A binder for this site on a bacterial histidine triad (HIT) family protein had to satisfy several kinds of chemistry at once: a polar pocket lined with histidines, a neighbouring hydrophobic patch, and a rim bearing both positive and negative charges. All structures and all shifts in binding described here came from computation, and none was checked by measurement.

Target sequence: MSNDCIFCKIIKGEIPSKFIKENEYCVVFKDLNPKSDVHLLVVPKKHLKDITEIDNDLMGKVLDTIKEVAKENNLESFRIVNNCGENAGQSVFHLHFHVLSGANLKDNF

Starting binder, a minibinder of 76 residues: SLARRQRRRARRLLRELQEMMQEAQQQPQAQGIDALSAYAILMQALEAILERPSPKGEKIVRFIERQIRRFRRRRQ

Predicted structure:
Amino acid sequence: MSNDCIFCKIIKGEIPSKFIKENEYCVVFKDLNPKSDVHLLVVPKKHLKDITEIDNDLMGKVLDTIKEVAKENNLESFRIVNNCGENAGQSVFHLHFHVLSGANLKDNF
Amino acid sequence: SLARRQRRRARRLLRELQEMMQEAQQQPQAQGIDALSAYAILMQALEAILERPSPKGEKIVRFIERQIRRFRRRRQ
């Protein structure tokens, strides 16, 4: 799973990506097919299948990263999306969070 | 040559991803958002390979082909 993972390859530098933020625990990059004026992906470096596998300490680091990147990019209002499981729309089984911001965010749930 | 074969495969896979992108864009945003993110990443990787084919790119092309087949199985 982890050696055949799109996000692991990005984190290792095997697939090129421009990180707007990187710390010990996460990378953050712009989604290449944005759904809003601002669309970021926040991805833990540790390969975890989904949100059910992350412990509280690491999730705290993920939360810190989201808060920092929101401040750095002046996101006063934003939506965080995590899809857990195929039926909820998860297509890449490496834990990740969409951060969406901009005028007139639409709800397409 | 390696470069010619690699470019040919990359172009074929890029066309497949373009079709998959169009299909996913017709889905409700919440259900399609993960797939669209993944497809765009793979397309950018193939575009980089088209610009600079290399032996290292061969593994990436095979990896992308596997991902496309996985996406098609799950979404069919």

In the starting model, the binder's second helix placed I33 and D34 against target histidines, and I41 and L42 against target I6. Its third helix covered target D4 and I6 and reached target S91 and E86. Each design was made from the best so far, called the working design, and compared with it. Residues belong to the binder unless marked as the target's.

The first design combined L42D and I60H. L42 had rested on target I6, while I60 only grazed target K9 and E14. Predicted binding was much weaker. D42 hardly reached target I6, H60 brushed target E14, and the distant Q29 and A30 lost contacts. A carboxylate beside a hydrophobic side chain was the likelier liability, although the changes were not separated.

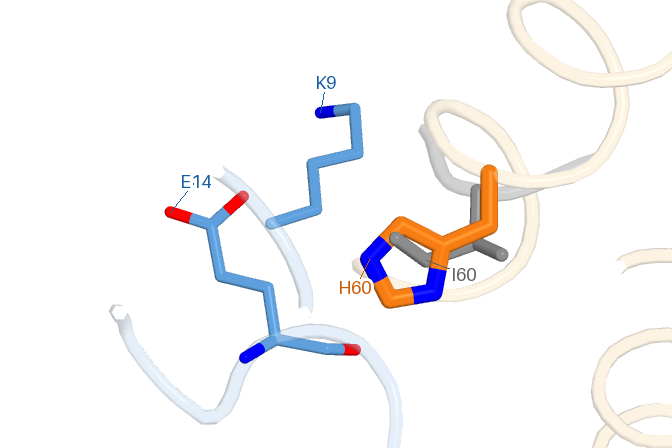
I60H near target K9 and E14, with the old side chain in gray, the new one in orange and target residues in blue. Throughout, dashed lines are the polar contacts of just the one model drawn; the discussion ignores those that don't recur across predictions.

A40Q, I41E and Q44I came next. A40 and Q44 had flanked target L32, and I41 had lain against target I6, F7 and I10. The calculation strongly disfavored the combination. Q40 hydrogen-bonded to the backbone of target K30 and L32, and I44 stayed on target L32. E41 bonded to target S17 and touched target I10 and F29, but left I6 and F7. The new polar bonds probably could not repay the cost of placing a charge in a nonpolar patch.

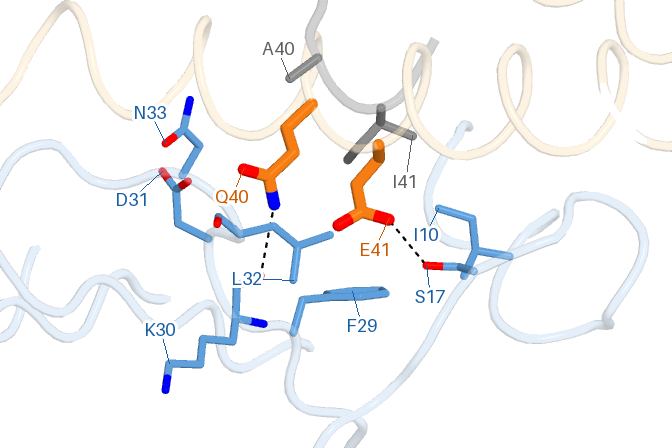
I41E and A40Q among target I10, S17, F29, K30 and L32.

The third design carried I33L, A40V and R74A. I33 had nestled among target K35, H39, H98 and L100, and A40 had met target L32. R74 had touched target E86 and F93 and bonded to the backbone of target S91. These changes were expected to hurt considerably. L33 traded target K35 and H39 for V81, V40 moved to target D31, and A74 made no lasting contact. Either the altered fit on the second helix or the loss of the arginine could have been responsible.

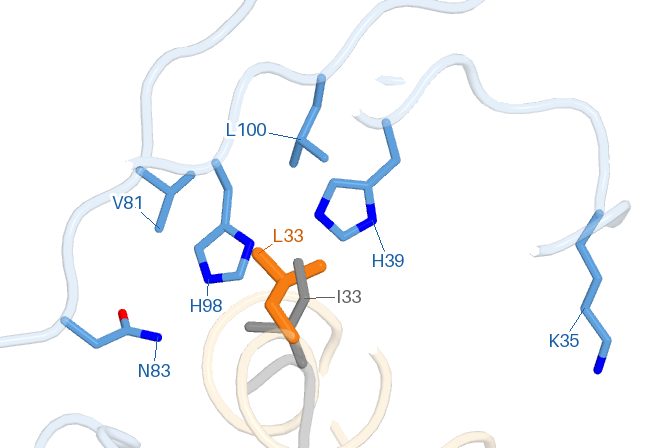
I33L with target K35, H39, V81, H98 and L100.

S37N, I41V and Q44K replaced a hydrogen-bond partner of target D31, the isoleucine on target I6, F7 and I10, and the glutamine on target L32. Predicted binding weakened. N37 lay against target D31 but bonded instead to the backbone of target L32, and K44 scarcely touched that leucine. V41 contacted target I10 and L32 while losing I6 and F7, suggesting that valine was too short to cover the patch.

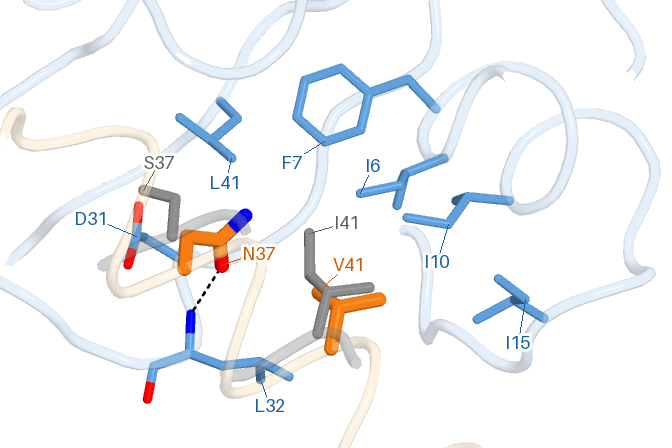
I41V and S37N near target I6, F7, I10, D31 and L32.

S37N was then paired with A38L and R74M. S37 had bonded to target D31, A38 had just reached target I6 and V92, and R74 had spanned target E86, S91 and F93. This set was disfavored by the calculation. N37 kept the bond and L38 packed against both its neighbours, but M74 retained only target E86. Q29 and A30 also lost contacts, so the bulkier side chains may have shifted the helix, and methionine could not replace the arginine's hydrogen bond.

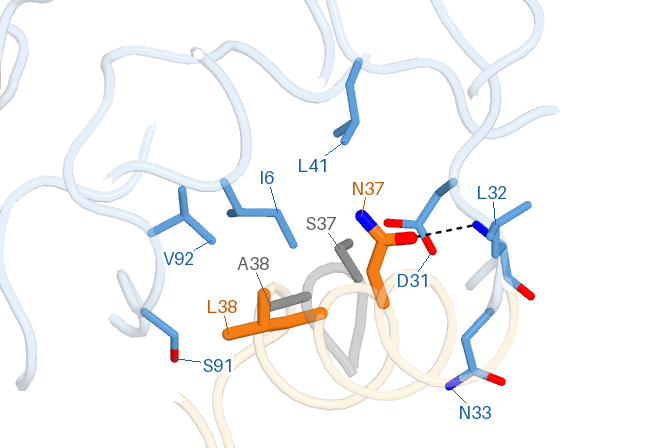
S37N and A38L beside target I6, D31, L32 and V92.

The sixth design introduced D34S, I41L and Q67N. D34 had hydrogen-bonded to target N83, H96, H98 and the S91 backbone. I41 had occupied the hydrophobic patch, and Q67 had bonded to target D4 and touched target I6. Predicted binding was far weaker. The complex could not be modelled reliably, so no new contacts could be assigned. Removing the carboxylate from its network was a plausible cause, though not an isolated one.

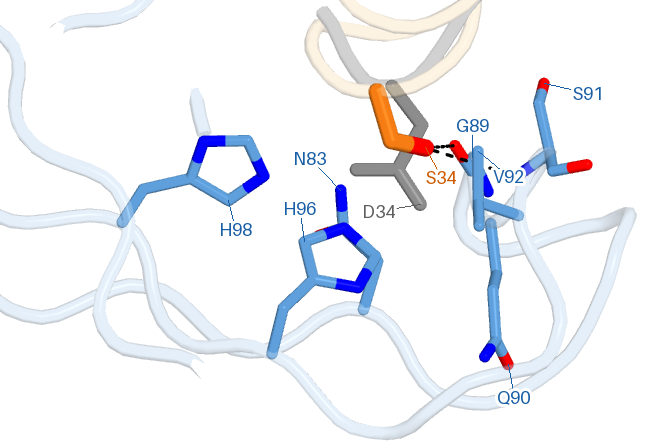
D34S with target N83, S91, H96 and H98.

Q29L and A30G altered the start of the second helix. Q29 had contacted target K35 and N108, while A30 had touched target F109 and bonded through its backbone to target N83. The calculation favored this pair, and it became the working design. L29 packed on target K35 and F109 and formed a backbone-to-backbone hydrogen bond with target N108. G30 kept the bond to target N83, and Q31 gained one to the backbone of target N87, although D34 lost target N83 and I41 lost target F7. Leucine probably suited the aromatic ring, while glycine may have let the backbone settle closer.

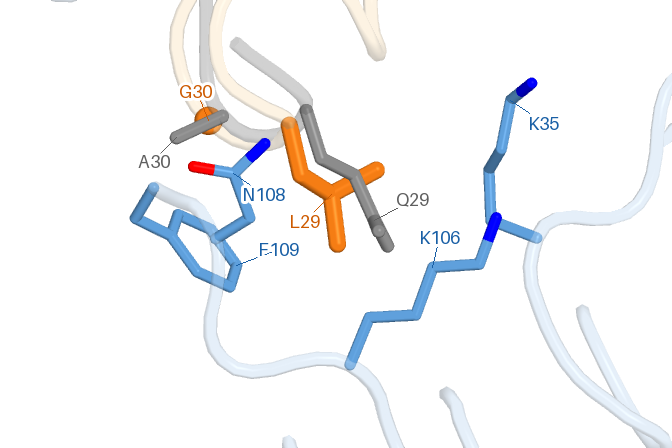
Q29L and A30G near target K35, N108 and F109.

M21S and D34T followed. M21 had leaned on target N33, and D34 had bonded to target H96, H98 and the S91 backbone. A large loss of binding was predicted. S21 hydrogen-bonded to target N33. T34 bonded to target H96 and the G89 backbone, but no longer to H98 or S91. A single neutral hydroxyl apparently could not stand in for a carboxylate that engaged both histidines, consistent with the earlier design containing serine here.

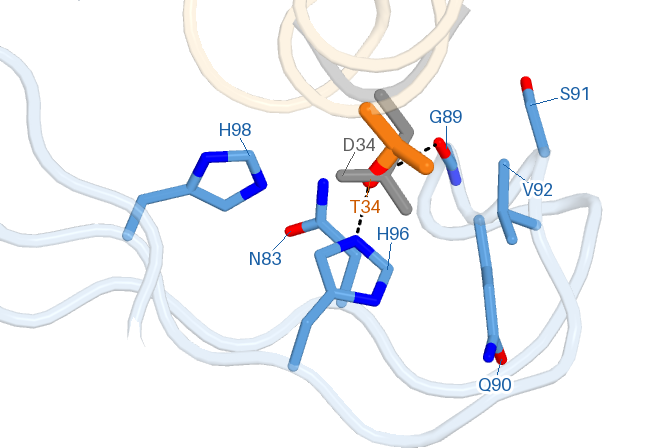
D34T among target G89, S91, H96 and H98.

The ninth design combined L29I, F63I and F71E. L29 had engaged target K35, N108 and F109. F63 had covered target D4, C5, I6, K9 and I15, and F71 had lain on target I6 and S91. Predicted binding fell sharply. I29 lost target K35, I63 kept only target K9, and E71 barely reached target S91. Both aromatic rings had thus been taken off target I6, which probably accounted for much of the loss.

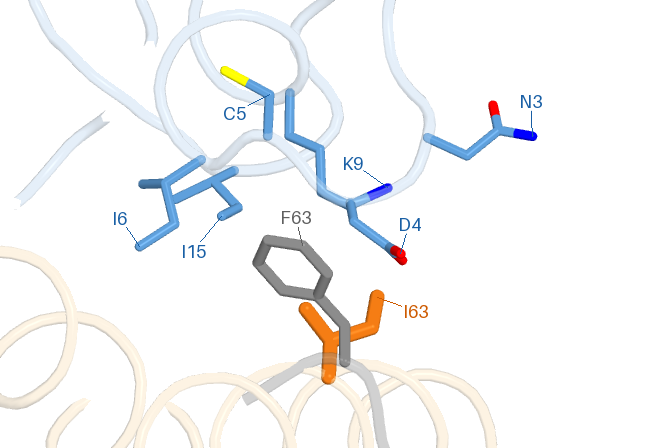
F63I beside target D4, C5, I6, K9 and I15.

L42I and F63H again changed residues around target I6, which L42 had touched and F63 had covered along with its neighbours. The pair was heavily disfavored by the calculation. I42 still reached target I6, but H63 contacted only target D4 and K9. The smaller, more polar ring seemed a poor substitute for phenylalanine, though the altered branching at position 42 may also have contributed.

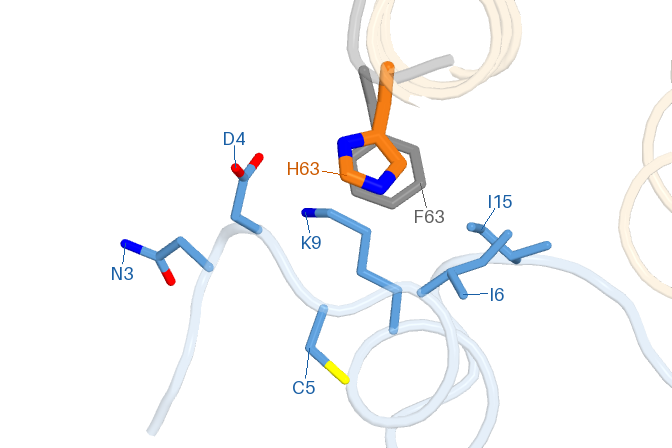
F63H beside target D4, C5, I6, K9 and I15.

L42H and Q44N replaced the leucine on target I6 and the glutamine on target L32. They were expected to hurt binding. Both new residues kept those partners, but I41 exchanged target I10 for F7, and Q67 lost target I6 and its bond to the target D4 backbone. A polar ring at position 42 may have disturbed the packing around it.

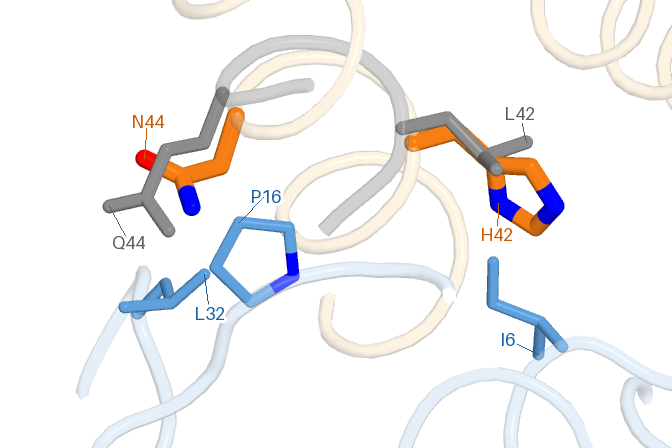
Q44N and L42H with target I6, P16 and L32.

The twelfth design contained Q25E, Q31D and L50I. Q25 had grazed target N33, Q31 had bonded to the backbone of target N87, and L50 had no persistent target contact. Predicted binding was essentially unchanged, and the changes were not retained. E25 formed a salt bridge with target K35, while D31 only brushed target G89 and I50 stayed clear. L29 lost its bond to target N108 and I33 its contact with target K35, so gains and losses may have cancelled.

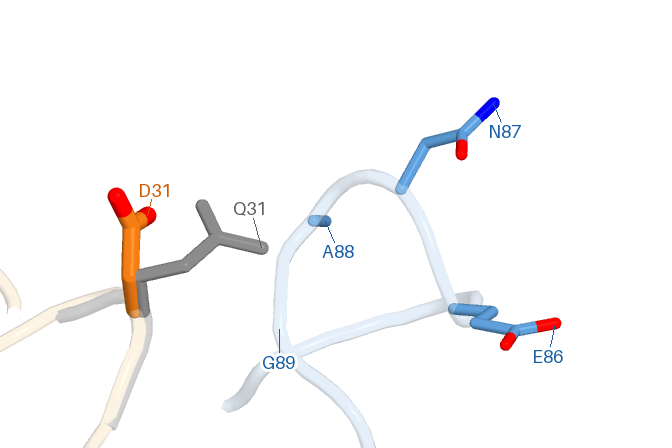
Q31D near target E86, N87, A88 and G89.

Q25E and L50I were next combined with M21E. M21 had packed against target N33, Q25 had barely met it, and L50 had made no steady contact. Predicted binding was stronger, and all three changes entered the working design. E21 and E25 both hydrogen-bonded to target N33, E25 formed a salt bridge with target K35, and I50 remained off the target. The carboxylates plausibly complemented the target's amide and amine. Since Q25E and L50I had brought no net gain alongside Q31D, the difference lay in adding E21, keeping Q31, or both.

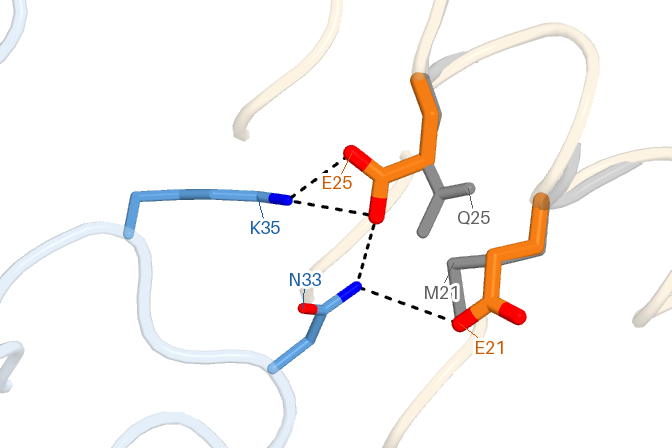
Q25E and M21E with target N33 and K35.

Q31N and Q44H changed the glutamines that had bonded to the target N87 backbone and rested on target L32. The calculation showed no clear preference, so the working design stood. The shorter N31 lost the bond and only skimmed target G89, H44 remained on target L32, and A40 gained a contact with target N33. The bond from Q31 therefore appeared dispensable in this setting.

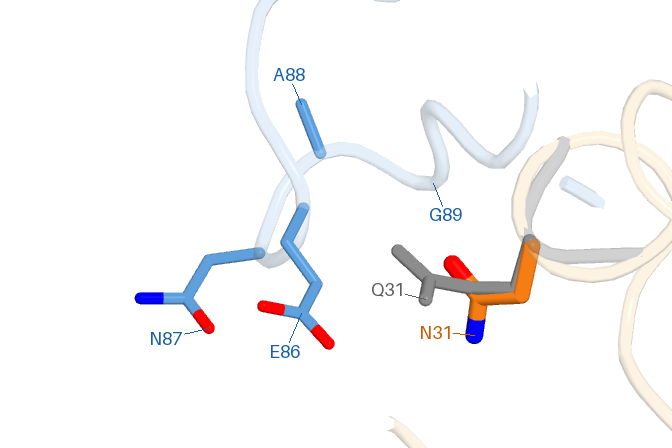
Q31N near target E86, N87, A88 and G89.

Q44H was also tried with I60L. Q44 had contacted target L32, and I60 had lightly touched target E14. Predicted binding stayed about level, and neither change was kept. H44 preserved its contact and L60 reached target I15, an addition that was perhaps too peripheral to matter.

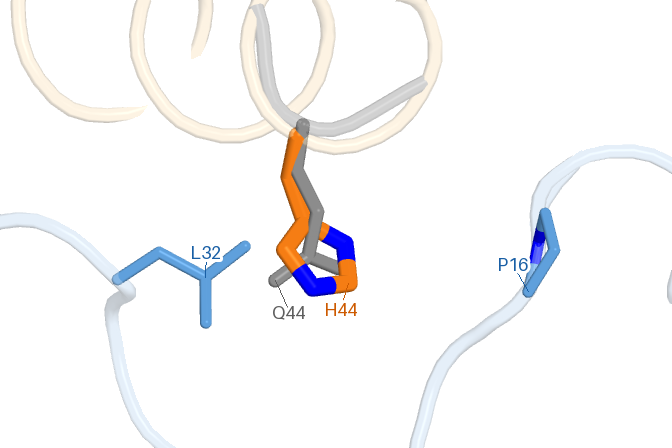
Q44H beside target P16 and L32.

Q22R and R52T changed a first-helix residue and a loop residue, neither in steady contact with the target. The pair was expected neither to help nor to hurt, and was not carried forward. R22 and T52 likewise stayed off the target, which probably explained the indifference.

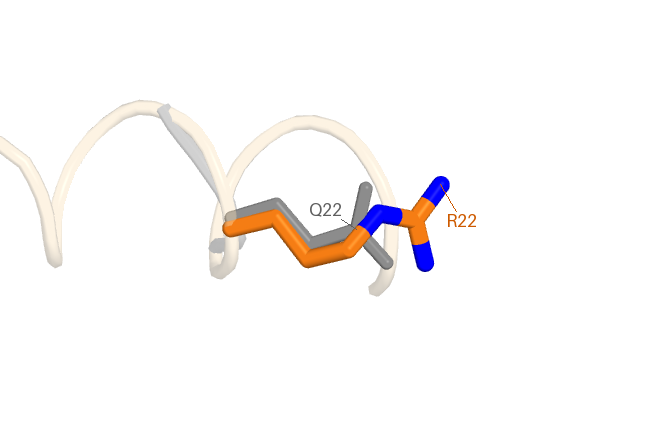
Q22R, with no target residue close enough to be drawn.

The seventeenth design joined E23I to Q44H. E23 had lacked a stable target contact, whereas Q44 had lain on target L32. Again predicted binding hardly moved, leaving the working design as it was. I23 made no lasting contact and H44 packed on target L32, suggesting that glutamine and histidine served equally well there.

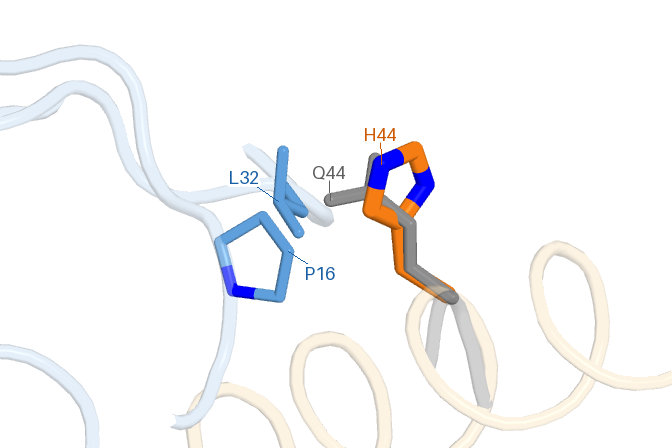
Q44H with target P16 and L32.

R4A, G57Y and F71Y were made together. Of the original residues, only F71 had steadily touched the target, at I6 and S91. The calculation disfavored this design. A4 and Y57 remained off the interface, while Y71 kept both contacts and added a hydrogen bond to the target S91 backbone. Q67, however, lost its hold on target D4 and I6. The added hydroxyl may have displaced the third helix, though an effect of the other changes on the binder's fold could not be excluded.

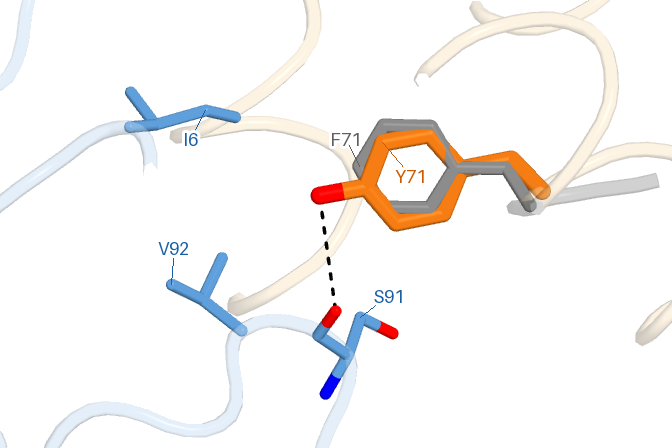
F71Y near target I6, S91 and V92.

F71Y was then combined with Q67E. F71 had packed on target I6 and S91, and Q67 had touched target I6 and bonded to the target D4 backbone. Weaker binding was predicted. Y71 bonded to the target S91 backbone but left I6, E67 had no steady contact, and R70 lost its bond to the target D4 backbone. Glutamate lacks the amide's hydrogen-bond donor and was probably repelled by target D4. Neither design containing Y71 profited overall from its extra bond.

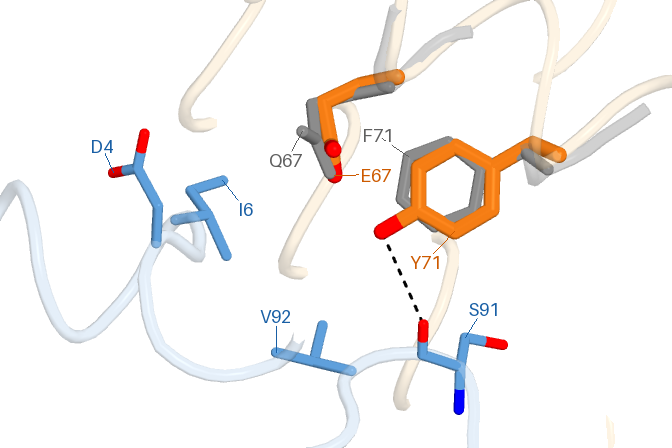
F71Y and Q67E with target D4, I6, S91 and V92.

The best design overall was the thirteenth, which differed from the start by M21E, Q25E, Q29L, A30G and L50I. Its predicted binding was stronger than that of the starting design, and its interface was modelled with confidence.

Final binder: SLARRQRRRARRLLRELQEMEQEAEQQPLGQGIDALSAYAILMQALEAIIERPSPKGEKIVRFIERQIRRFRRRRQ

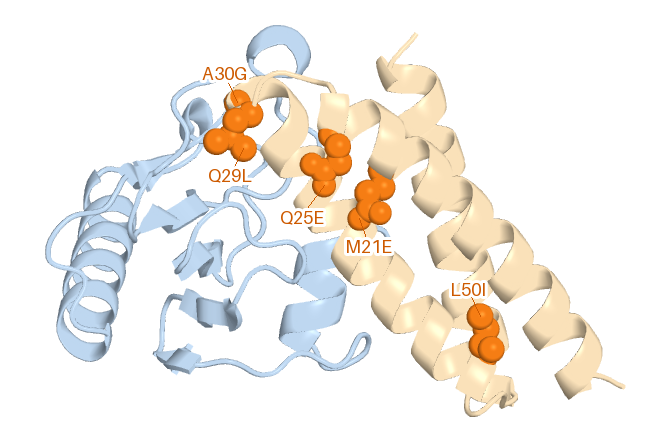
The whole final complex, with the target in pale blue, the binder in pale orange and side chains that differ from the start as orange spheres.

Because every design carried several changes, the preferences at single positions remained inferences. The predictions favored an aspartate at binder position 34, bonded to target H96, H98 and the S91 backbone, with I33 packed beside it and a small serine at 37 facing target D31. They favored nonpolar cover for target I6 from I41, L42, F63 and F71. Around this core, the preferred design held Q67, R66 and R70 at target D4, and the long, positive R74 at target E86 and S91. The predicted gains came at the rim, from leucine and glycine at 29 and 30 near target F109 and N83, and from the set that placed glutamates at 21 and 25 against target N33 and K35.

Positions 22, 23 and 52 tolerated the changes tried, as did asparagine at 31, histidine at 44 and leucine at 60. The predictions argued against replacing D34 with a small hydroxyl residue, putting charged, polar or smaller side chains on the hydrophobic patch, facing target D4 with another acid, and accepting a new hydrogen bond at the expense of existing packing.